The target is a GST N-terminal domain-containing protein from the Parcubacteria group.

Target sequence: MLTLYLQPFCHYCERVLRFISEHELSVHTKDISREASVATELIALGGKRQVPYLIDETAGVSMYESADIIEYLKTHYVH

Starting nanobody, numbered sequentially along the chain: QVQLQESGGGLVQPGGSLRLSCAASGSTSSIEQIGWYRQDPGKGRELVALIYRDGSTYYAGSVKGRFTISRDNAKNTVYLEMSSLKPEDTAVYYCNAQTPVSPKMRRRFWGQGTQVTVSS

Backbone model:
């Protein structure tokens, strides 16, 4: 299961979302601007209030940075 | 690599208490955070509580004030003390540890889970 933390008006988040849409990947999204608890959760998991942030529970990894996220998704989920 | 073994789950009445244990082994010195998630059937895992290397803690709002996470470094064991238990706390509880791979990337390790059932 893939989860992406994001927020509105985030150019880097939009780059990841475009990649996801273009390759029809299944990703659950969590918007840190909708609820304070989601932002607090992101800080607890990733160590800082920064988006986009990806968790891949199936592979057991998580990471920051849109470019690294896109390369990871490309390598592991796009054939 | 990190291995995690949960124990302490069981059946308890509403208002009761239970203590979960998570014994960590392997490369435990690299663990930057460790804690508990829970899962209802057919749903994703919900973060419950974490303890960090420096001893600071995080609690989800739904359990704050009722659950306490702690660590015994000599035993490489993390505890979740649950009190004032409600039927809503019924779930499989999973231990999870996170280790750094790089400044931007983490590895995540899971135990096999322990069932907690709160029912009259």
């Amino acid at each position: 299961m893939l989860t992406l933390y994001l927020q509105p008006f985030c150019h880097y988040c939009e780059r990841v979302l475009r990649f996801i849409s273009e390759h029809e990947l299944s990703v659950h999204t969590k918007d840190i601007s909708r609820e304070a608890s989601v932002a607090t959760e992101l800080i607890a998991l990733g160590g800082k209030r920064q988006v986009p942030y990806l968790i891949d529970e199936t592979a057991g990894v998580s990471m920051y940075e849109s470019a690294d996220i896109i390369e990871y998704l490309k390598t592991h989920y796009v054939h | 690599q990190v291995q995690l073994q949960e124990s302490g789950g069981g059946l308890v009445q509403p208002g009761g208490s239970l203590r979960l244990s998570c014994a960590a082994s392997g490369s435990t010195s690299s663990i930057e955070q460790i804690g508990w998630y829970r899962q209802d059937p057919g749903k994703g895992r919900e973060l419950v509580a974490l303890i960090y290397r420096d001893g600071s803690t995080y609690y989800a709002g739904s359990v704050k004030g009722r659950f306490t996470i702690s660590r015994d470094n000599a035993k490489n064991t993390v505890y979740l003390e649950m009190s004032s238990l409600k039927p809503e706390d019924t779930a499989v509880y999973y231990c999870n540890a996170q280790t750094p791979v790089s400044p931007k990337m983490r590895r995540r390790f899971w135990g096999q889970g322990t069932q907690v059932t709160v029912s009259s």

All structures, and all gains, losses and neutral effects, are computed estimates rather than measurements.

## Mutant 1: K104L, R106L, R108H

This mutant carries K104L, R106L and R108H in CDR3; predicted target binding is greatly diminished. In the starting nanobody, Lys104 and Arg108 form salt bridges with target Asp68 and Glu57, and all three positions make backbone hydrogen bonds to the target. The mutant cannot be placed reliably, so no single swap can be blamed. The starting design remains the reference.

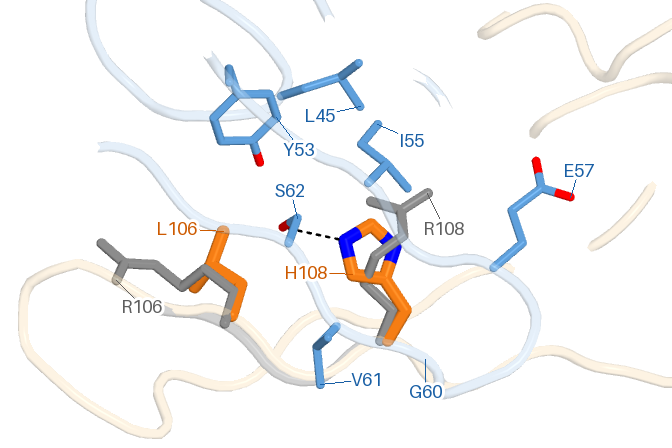
R108H and R106L near target Ile55, Glu57 and Ser62, with old side chains gray, new ones orange and target residues blue. Throughout, dashed lines are the polar contacts of just the one model drawn; the discussion ignores those that don't recur across predictions.

## Mutant 2: R108L

When it comes to R108L, predicted binding stays about where it was. Leucine gives up target Glu57 and Ile55 but keeps the backbone bond to Gly60 and lies against Gly60, Val61 and Ser62. The new packing may offset the lost salt bridge. The swap is not kept.

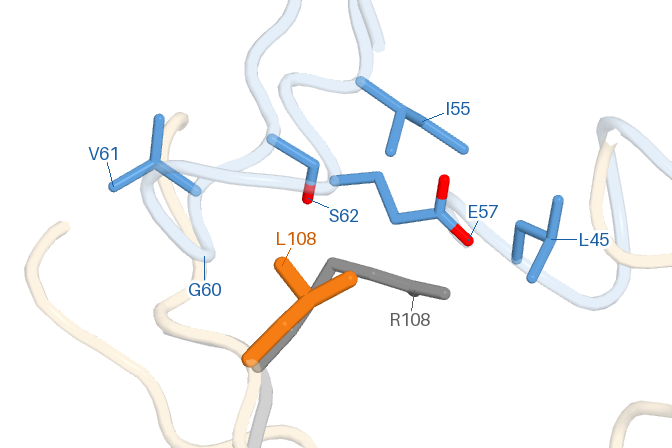
R108L beside target Glu57, Gly60, Val61 and Ser62.

## Mutant 3: R108D

As modelled, R108D is a large loss for binding. No dependable complex emerges. Aspartate would bring a negative charge near target Glu57 and hydrophobic Ile55, a likely mismatch that arginine and leucine both avoid. Arg108 stays.

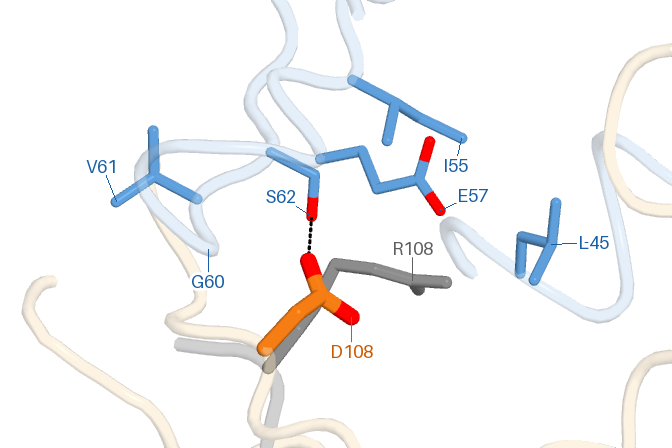
R108D near target Ile55, Glu57 and Gly60.

## Mutant 4: M105R, R106K, R108M

This mutant combines M105R, R106K and R108M; predicted target binding is enhanced. Arg105 retains contact with target Met63 but not Val61. Lys106 keeps the backbone bond to target Ser62, adds a hydrogen bond to the Leu45 backbone and touches Gly46. Met108 loses the salt bridge but covers target Ile55, Gly60 and Val61, a patch suited to a flexible, nonpolar chain.

Elsewhere, binder Lys104 switches its salt bridge from Asp68 to Glu65, and framework Arg45 meets target Glu57. Binder Gln33 gains a hydrogen bond to the target while Gln98 loses one. The credit cannot yet be divided, and all three swaps enter the new reference.

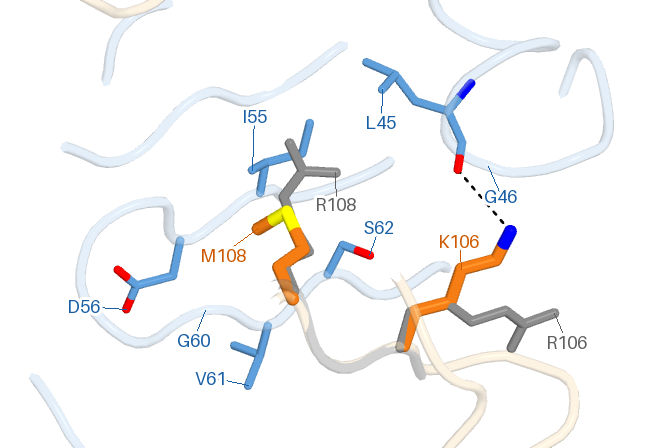
R108M and R106K with target Leu45, Gly46, Ile55 and Val61.

## Mutant 5: K106R

With the reversion K106R, predicted binding gets worse. Arginine preserves lysine's contacts and even adds a hydrogen bond to the backbone of target Gly46, so the contacts do not explain the decline. An extra hydrogen bond is no guarantee of improvement, and Lys106 stays.

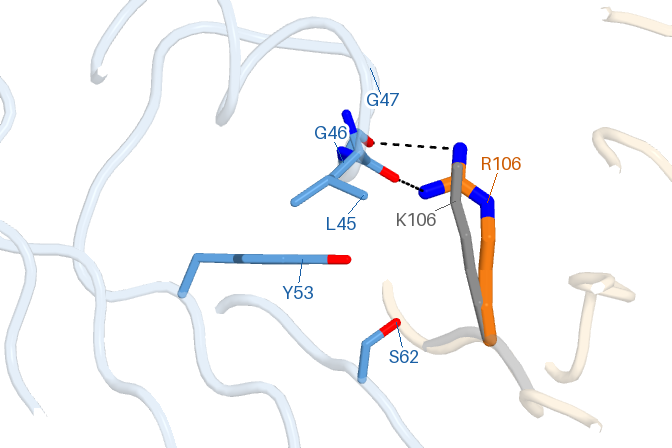
K106R beside target Leu45, Gly46 and Ser62.

## Mutant 6: Y58F, Q98G, R107V

Taken together, Y58F, Q98G and R107V are a predicted loss for binding. In CDR2, Phe58 still rests on target Thr40 and Ala44 and adds Glu41. In CDR3, Val107 only grazes the target, as arginine does, and Gly98 loses glutamine's faint contact. Binder Gln33 also loses its bond to Ala44. Glycine may loosen the loop, but the cause is not isolated. None is kept.

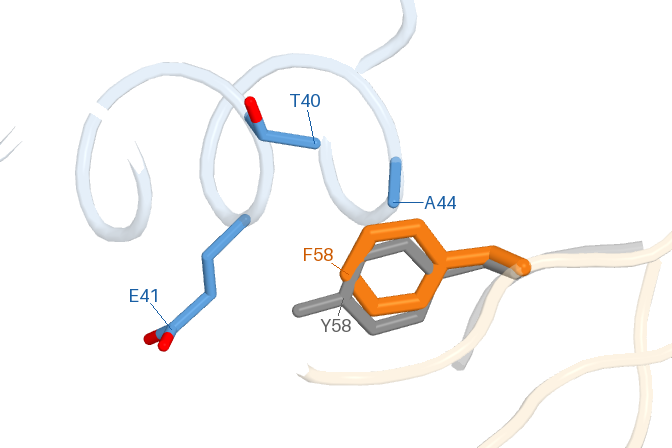
Y58F against target Thr40, Glu41 and Ala44.

## Mutant 7: Q33I

This mutant places Q33I in CDR1; computed target binding is enhanced. Glutamine hydrogen-bonds to the backbone of target Ala44, whereas isoleucine merely brushes Ala44 and Leu45. Contacts alone do not account for the gain, though a nonpolar side chain may be easier to shield from water beside these residues. Ile33 joins the reference.

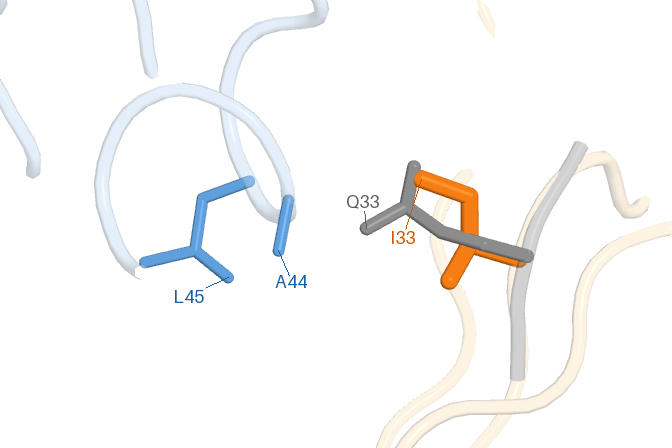
Q33I near target Ala44 and Leu45.

## Mutant 8: Y58V, Q98Y, M108N

When it comes to Y58V, Q98Y and M108N, predicted binding gets much worse. There is no trustworthy structure to inspect. Plausibly, valine covers target Thr40 and Ala44 less well than a ring, tyrosine crowds target Leu45, or polar asparagine suits the Ile55 patch poorly. The reference is unchanged.

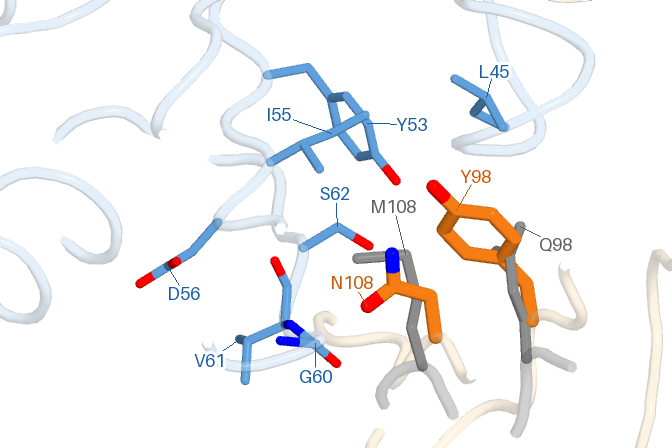
M108N and Q98Y near target Leu45, Ile55 and Val61.

## Mutant 9: Y52K, R105A, M108T

By prediction, Y52K, R105A and M108T amount to a large loss for binding. In the reference, Tyr52 of CDR2 bonds to the target's Ala44 backbone, Arg105 leans on Met63, and Met108 spans Ile55 to Val61. The swaps remove a ring and shorten two long chains, possibly weakening all these sites, but the mutant's placement is uncertain. None is retained.

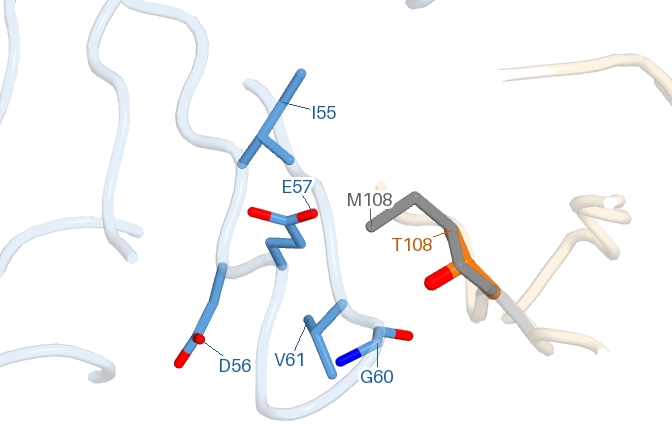
M108T near target Ile55, Gly60 and Val61.

## Mutant 10: K104V

This mutant carries K104V; predicted target binding is enhanced. Valine keeps the backbone bond to target Tyr64 and the packing against Glu65, losing only the salt bridge. Surface salt bridges often contribute little because water competes for both charges, and β-branched valine may favor the extended shape that backbone pairing needs. Val104 enters the reference.

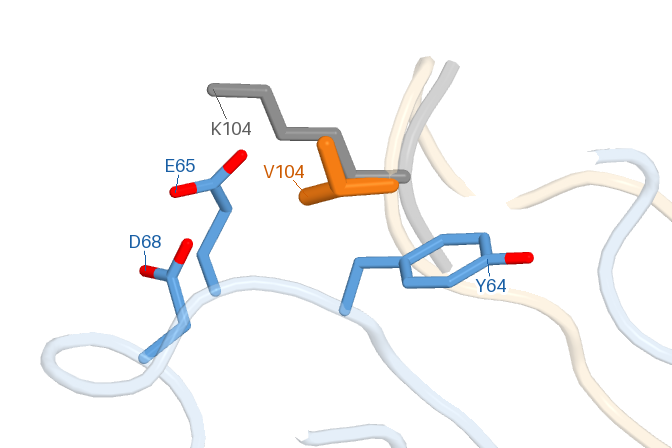
K104V beside target Tyr64, Glu65 and Asp68.

## Mutant 11: Y58M, R105K, K106Q

With Y58M, R105K and K106Q, modelled binding gets far worse. The swaps replace the ring over target Thr40 and Ala44, alter the chain against Met63 and remove the charge near the Leu45 backbone. Without a credible complex, their effects cannot be traced. The reference stands.

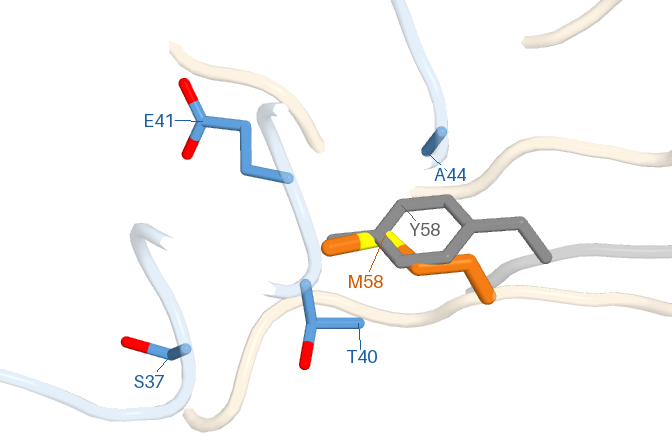
Y58M near target Thr40, Glu41 and Ala44.

## Mutant 12: Y58R

On its own, Y58R is a large predicted loss for binding. No convincing arrangement is found. Tyrosine lays a flat ring over Thr40 and Ala44 of the target helix, and flexible, charged arginine is probably a poor cover for these small side chains. Tyr58 stays.

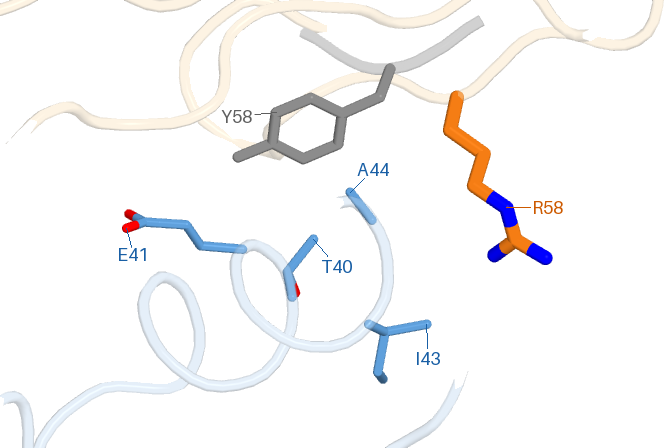
Y58R near target Thr40, Glu41, Ile43 and Ala44.

## Mutant 13: V104L, R105Q, K106E

This mutant combines V104L, R105Q and K106E; expected target binding is sharply diminished. The reference segment runs along target Ser62 to Glu65, but the mutant has no reliable fit. Glutamate cannot donate lysine's hydrogen bond to the target's Leu45 backbone, and losing positive charge near acidic target residues may also hurt. All three are dropped.

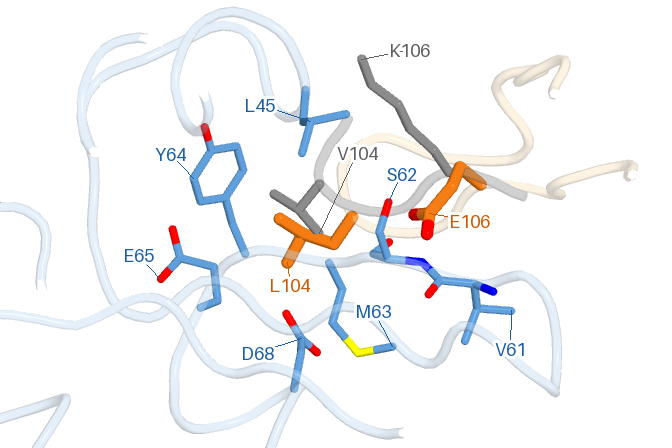
V104L and K106E, laid onto the earlier design's pose, near target Leu45, Ser62, Tyr64 and Glu65.

## Mutant 14: Y58M, V104S, M108L

When it comes to Y58M, V104S and M108L, predicted binding gets much worse. Met58 still touches target Thr40 and Ala44. Ser104 trades packing on target Glu65 for Tyr64 and a hydrogen bond to Asp68, while Leu108 no longer reaches Ile55.

Framework contacts shift too: binder Tyr37 replaces Leu47 against target Leu45, and binder Trp110 loses its bond to the Glu57 backbone. The whole nanobody may sit less well, although no swap is singled out. None is kept.

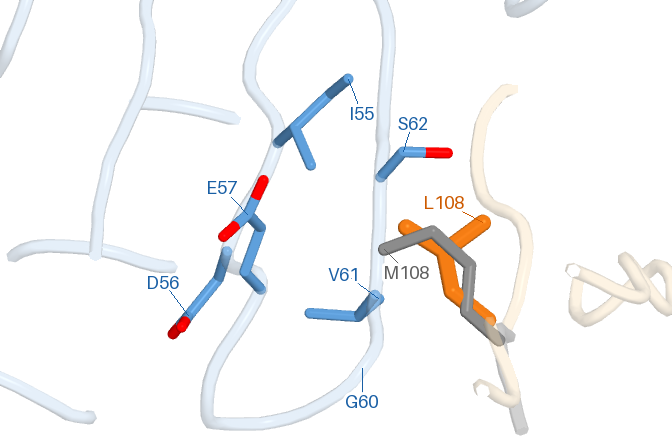
M108L beside target Ile55, Glu57, Gly60 and Val61.

## Mutant 15: V104H

As modelled, V104H makes little difference to binding. Histidine reproduces valine's backbone bond to target Tyr64 and its contact with Glu65. β-branching therefore seems unnecessary, and valine's earlier gain may owe more to removing a long, charged lysine. The reference keeps Val104.

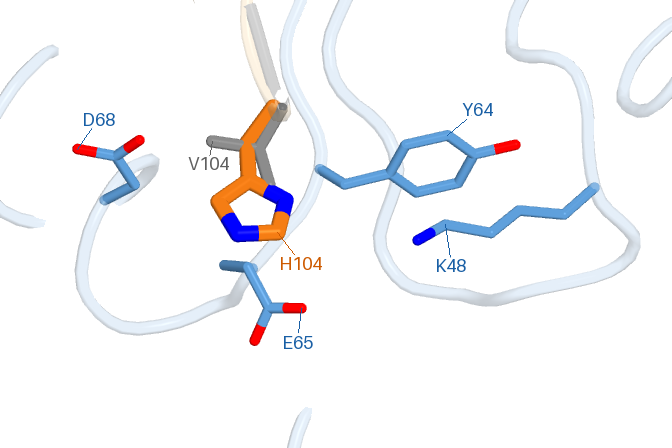
V104H near target Tyr64, Glu65 and Asp68.

## Mutant 16: Y58R, V104N, R105Q

This mutant carries Y58R, V104N and R105Q; predicted target binding is greatly diminished. No secure placement results. Because Y58R alone is already very damaging, little can be learned about how Asn104 and Gln105 suit target Glu65 and Met63. The reference is unchanged.

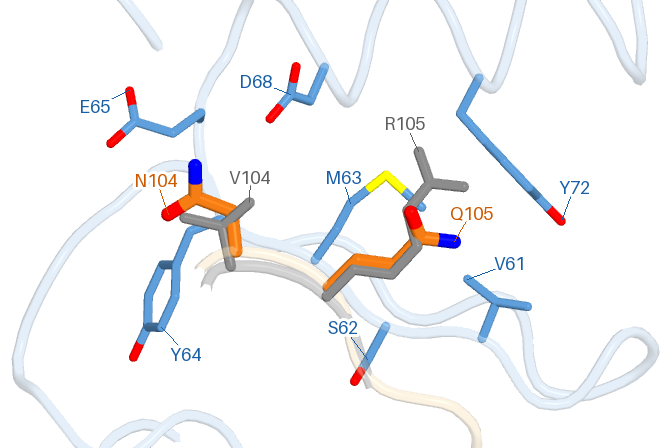
V104N and R105Q near target Met63, Tyr64 and Glu65.

## Mutant 17: M108H

With M108H, computed binding gets worse. Histidine keeps the backbone bond to target Gly60 and adds a hydrogen bond to Ser62, but leaves Ile55. Binder Trp110 also loses its bond to target Glu57. A rigid, polar ring probably fits this nonpolar patch less well than a pliable chain, and Met108 stays.

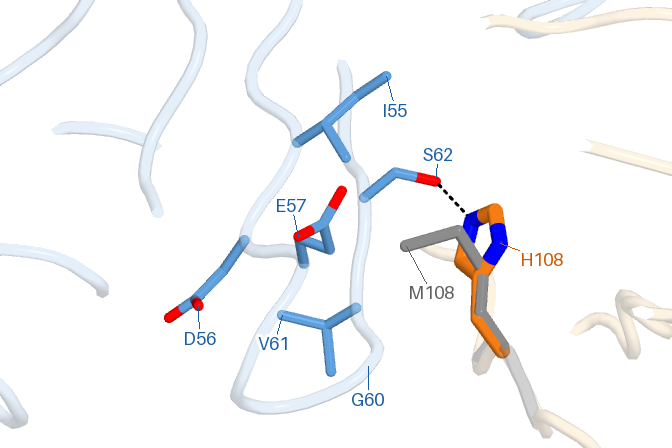
M108H beside target Ile55, Gly60, Val61 and Ser62.

## Mutant 18: Y52L

By prediction, Y52L is a large loss for binding. Tyrosine hydrogen-bonds to the backbone of target Ala44, whereas shorter leucine has no hydroxyl and makes no lasting contact. Binder Leu50 and Tyr58 pick up target Leu45 and Glu41, while Met108 loses Val61. The added packing apparently cannot replace tyrosine's reach and bond, so Tyr52 stays.

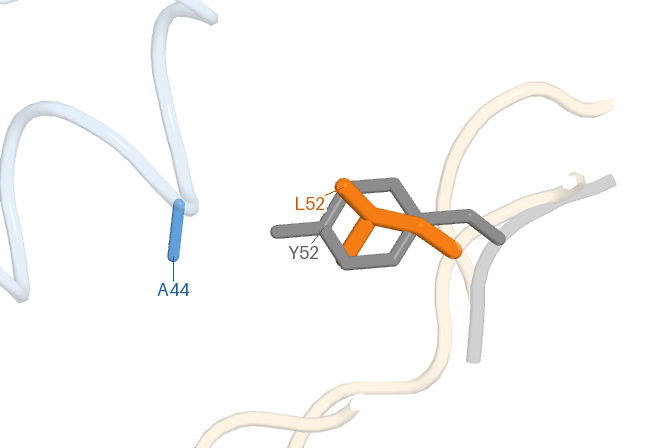
Y52L near target Ala44.

## What the target wants

The best design is mutant 10, which carries Q33I, K104V, M105R, R106K and R108M. It is predicted to bind far better than the starting nanobody, with moderate confidence in the modelled interface.

Final sequence: QVQLQESGGGLVQPGGSLRLSCAASGSTSSIEIIGWYRQDPGKGRELVALIYRDGSTYYAGSVKGRFTISRDNAKNTVYLEMSSLKPEDTAVYYCNAQTPVSPVRKRMFWGQGTQVTVSS

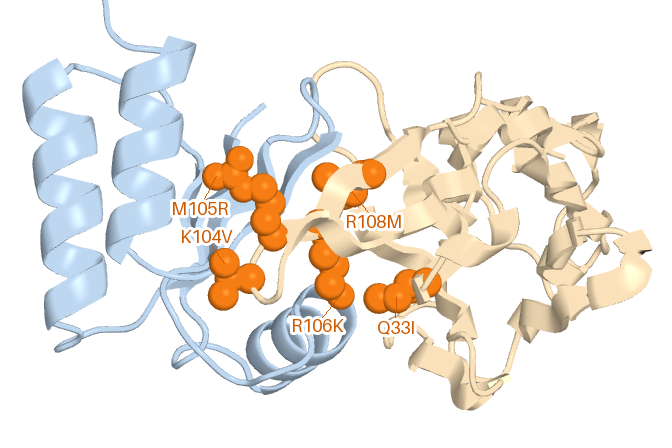
The final complex, with the target pale blue, the binder pale orange and side chains that differ from the start as orange spheres.

The predictions favor a CDR3 whose backbone pairs with target Tyr64, Ser62 and Gly60 through positions 104, 106 and 108. Position 104 accepts valine or histidine and needs no salt bridge. Position 106 prefers lysine to arginine for reaching the target's Leu45 backbone. At 108, a chain with nonpolar length, such as methionine, suits target Ile55 and Val61. Arg105 lies on target Met63, though its contribution is never isolated.

At the target helix, the predictions favor Tyr52 bonding to Ala44, Tyr58 covering Thr40 and Ala44, and nonpolar Ile33 nearby. Binder Leu47 and Leu50 add packing there, while framework Arg45 and Trp110 hold target Glu57; these four are untested.

The modelled results argue against aspartate or histidine at 108, arginine at 58 and leucine at 52. They also caution against adding polar contacts for their own sake, since several improvements here come with the loss of one.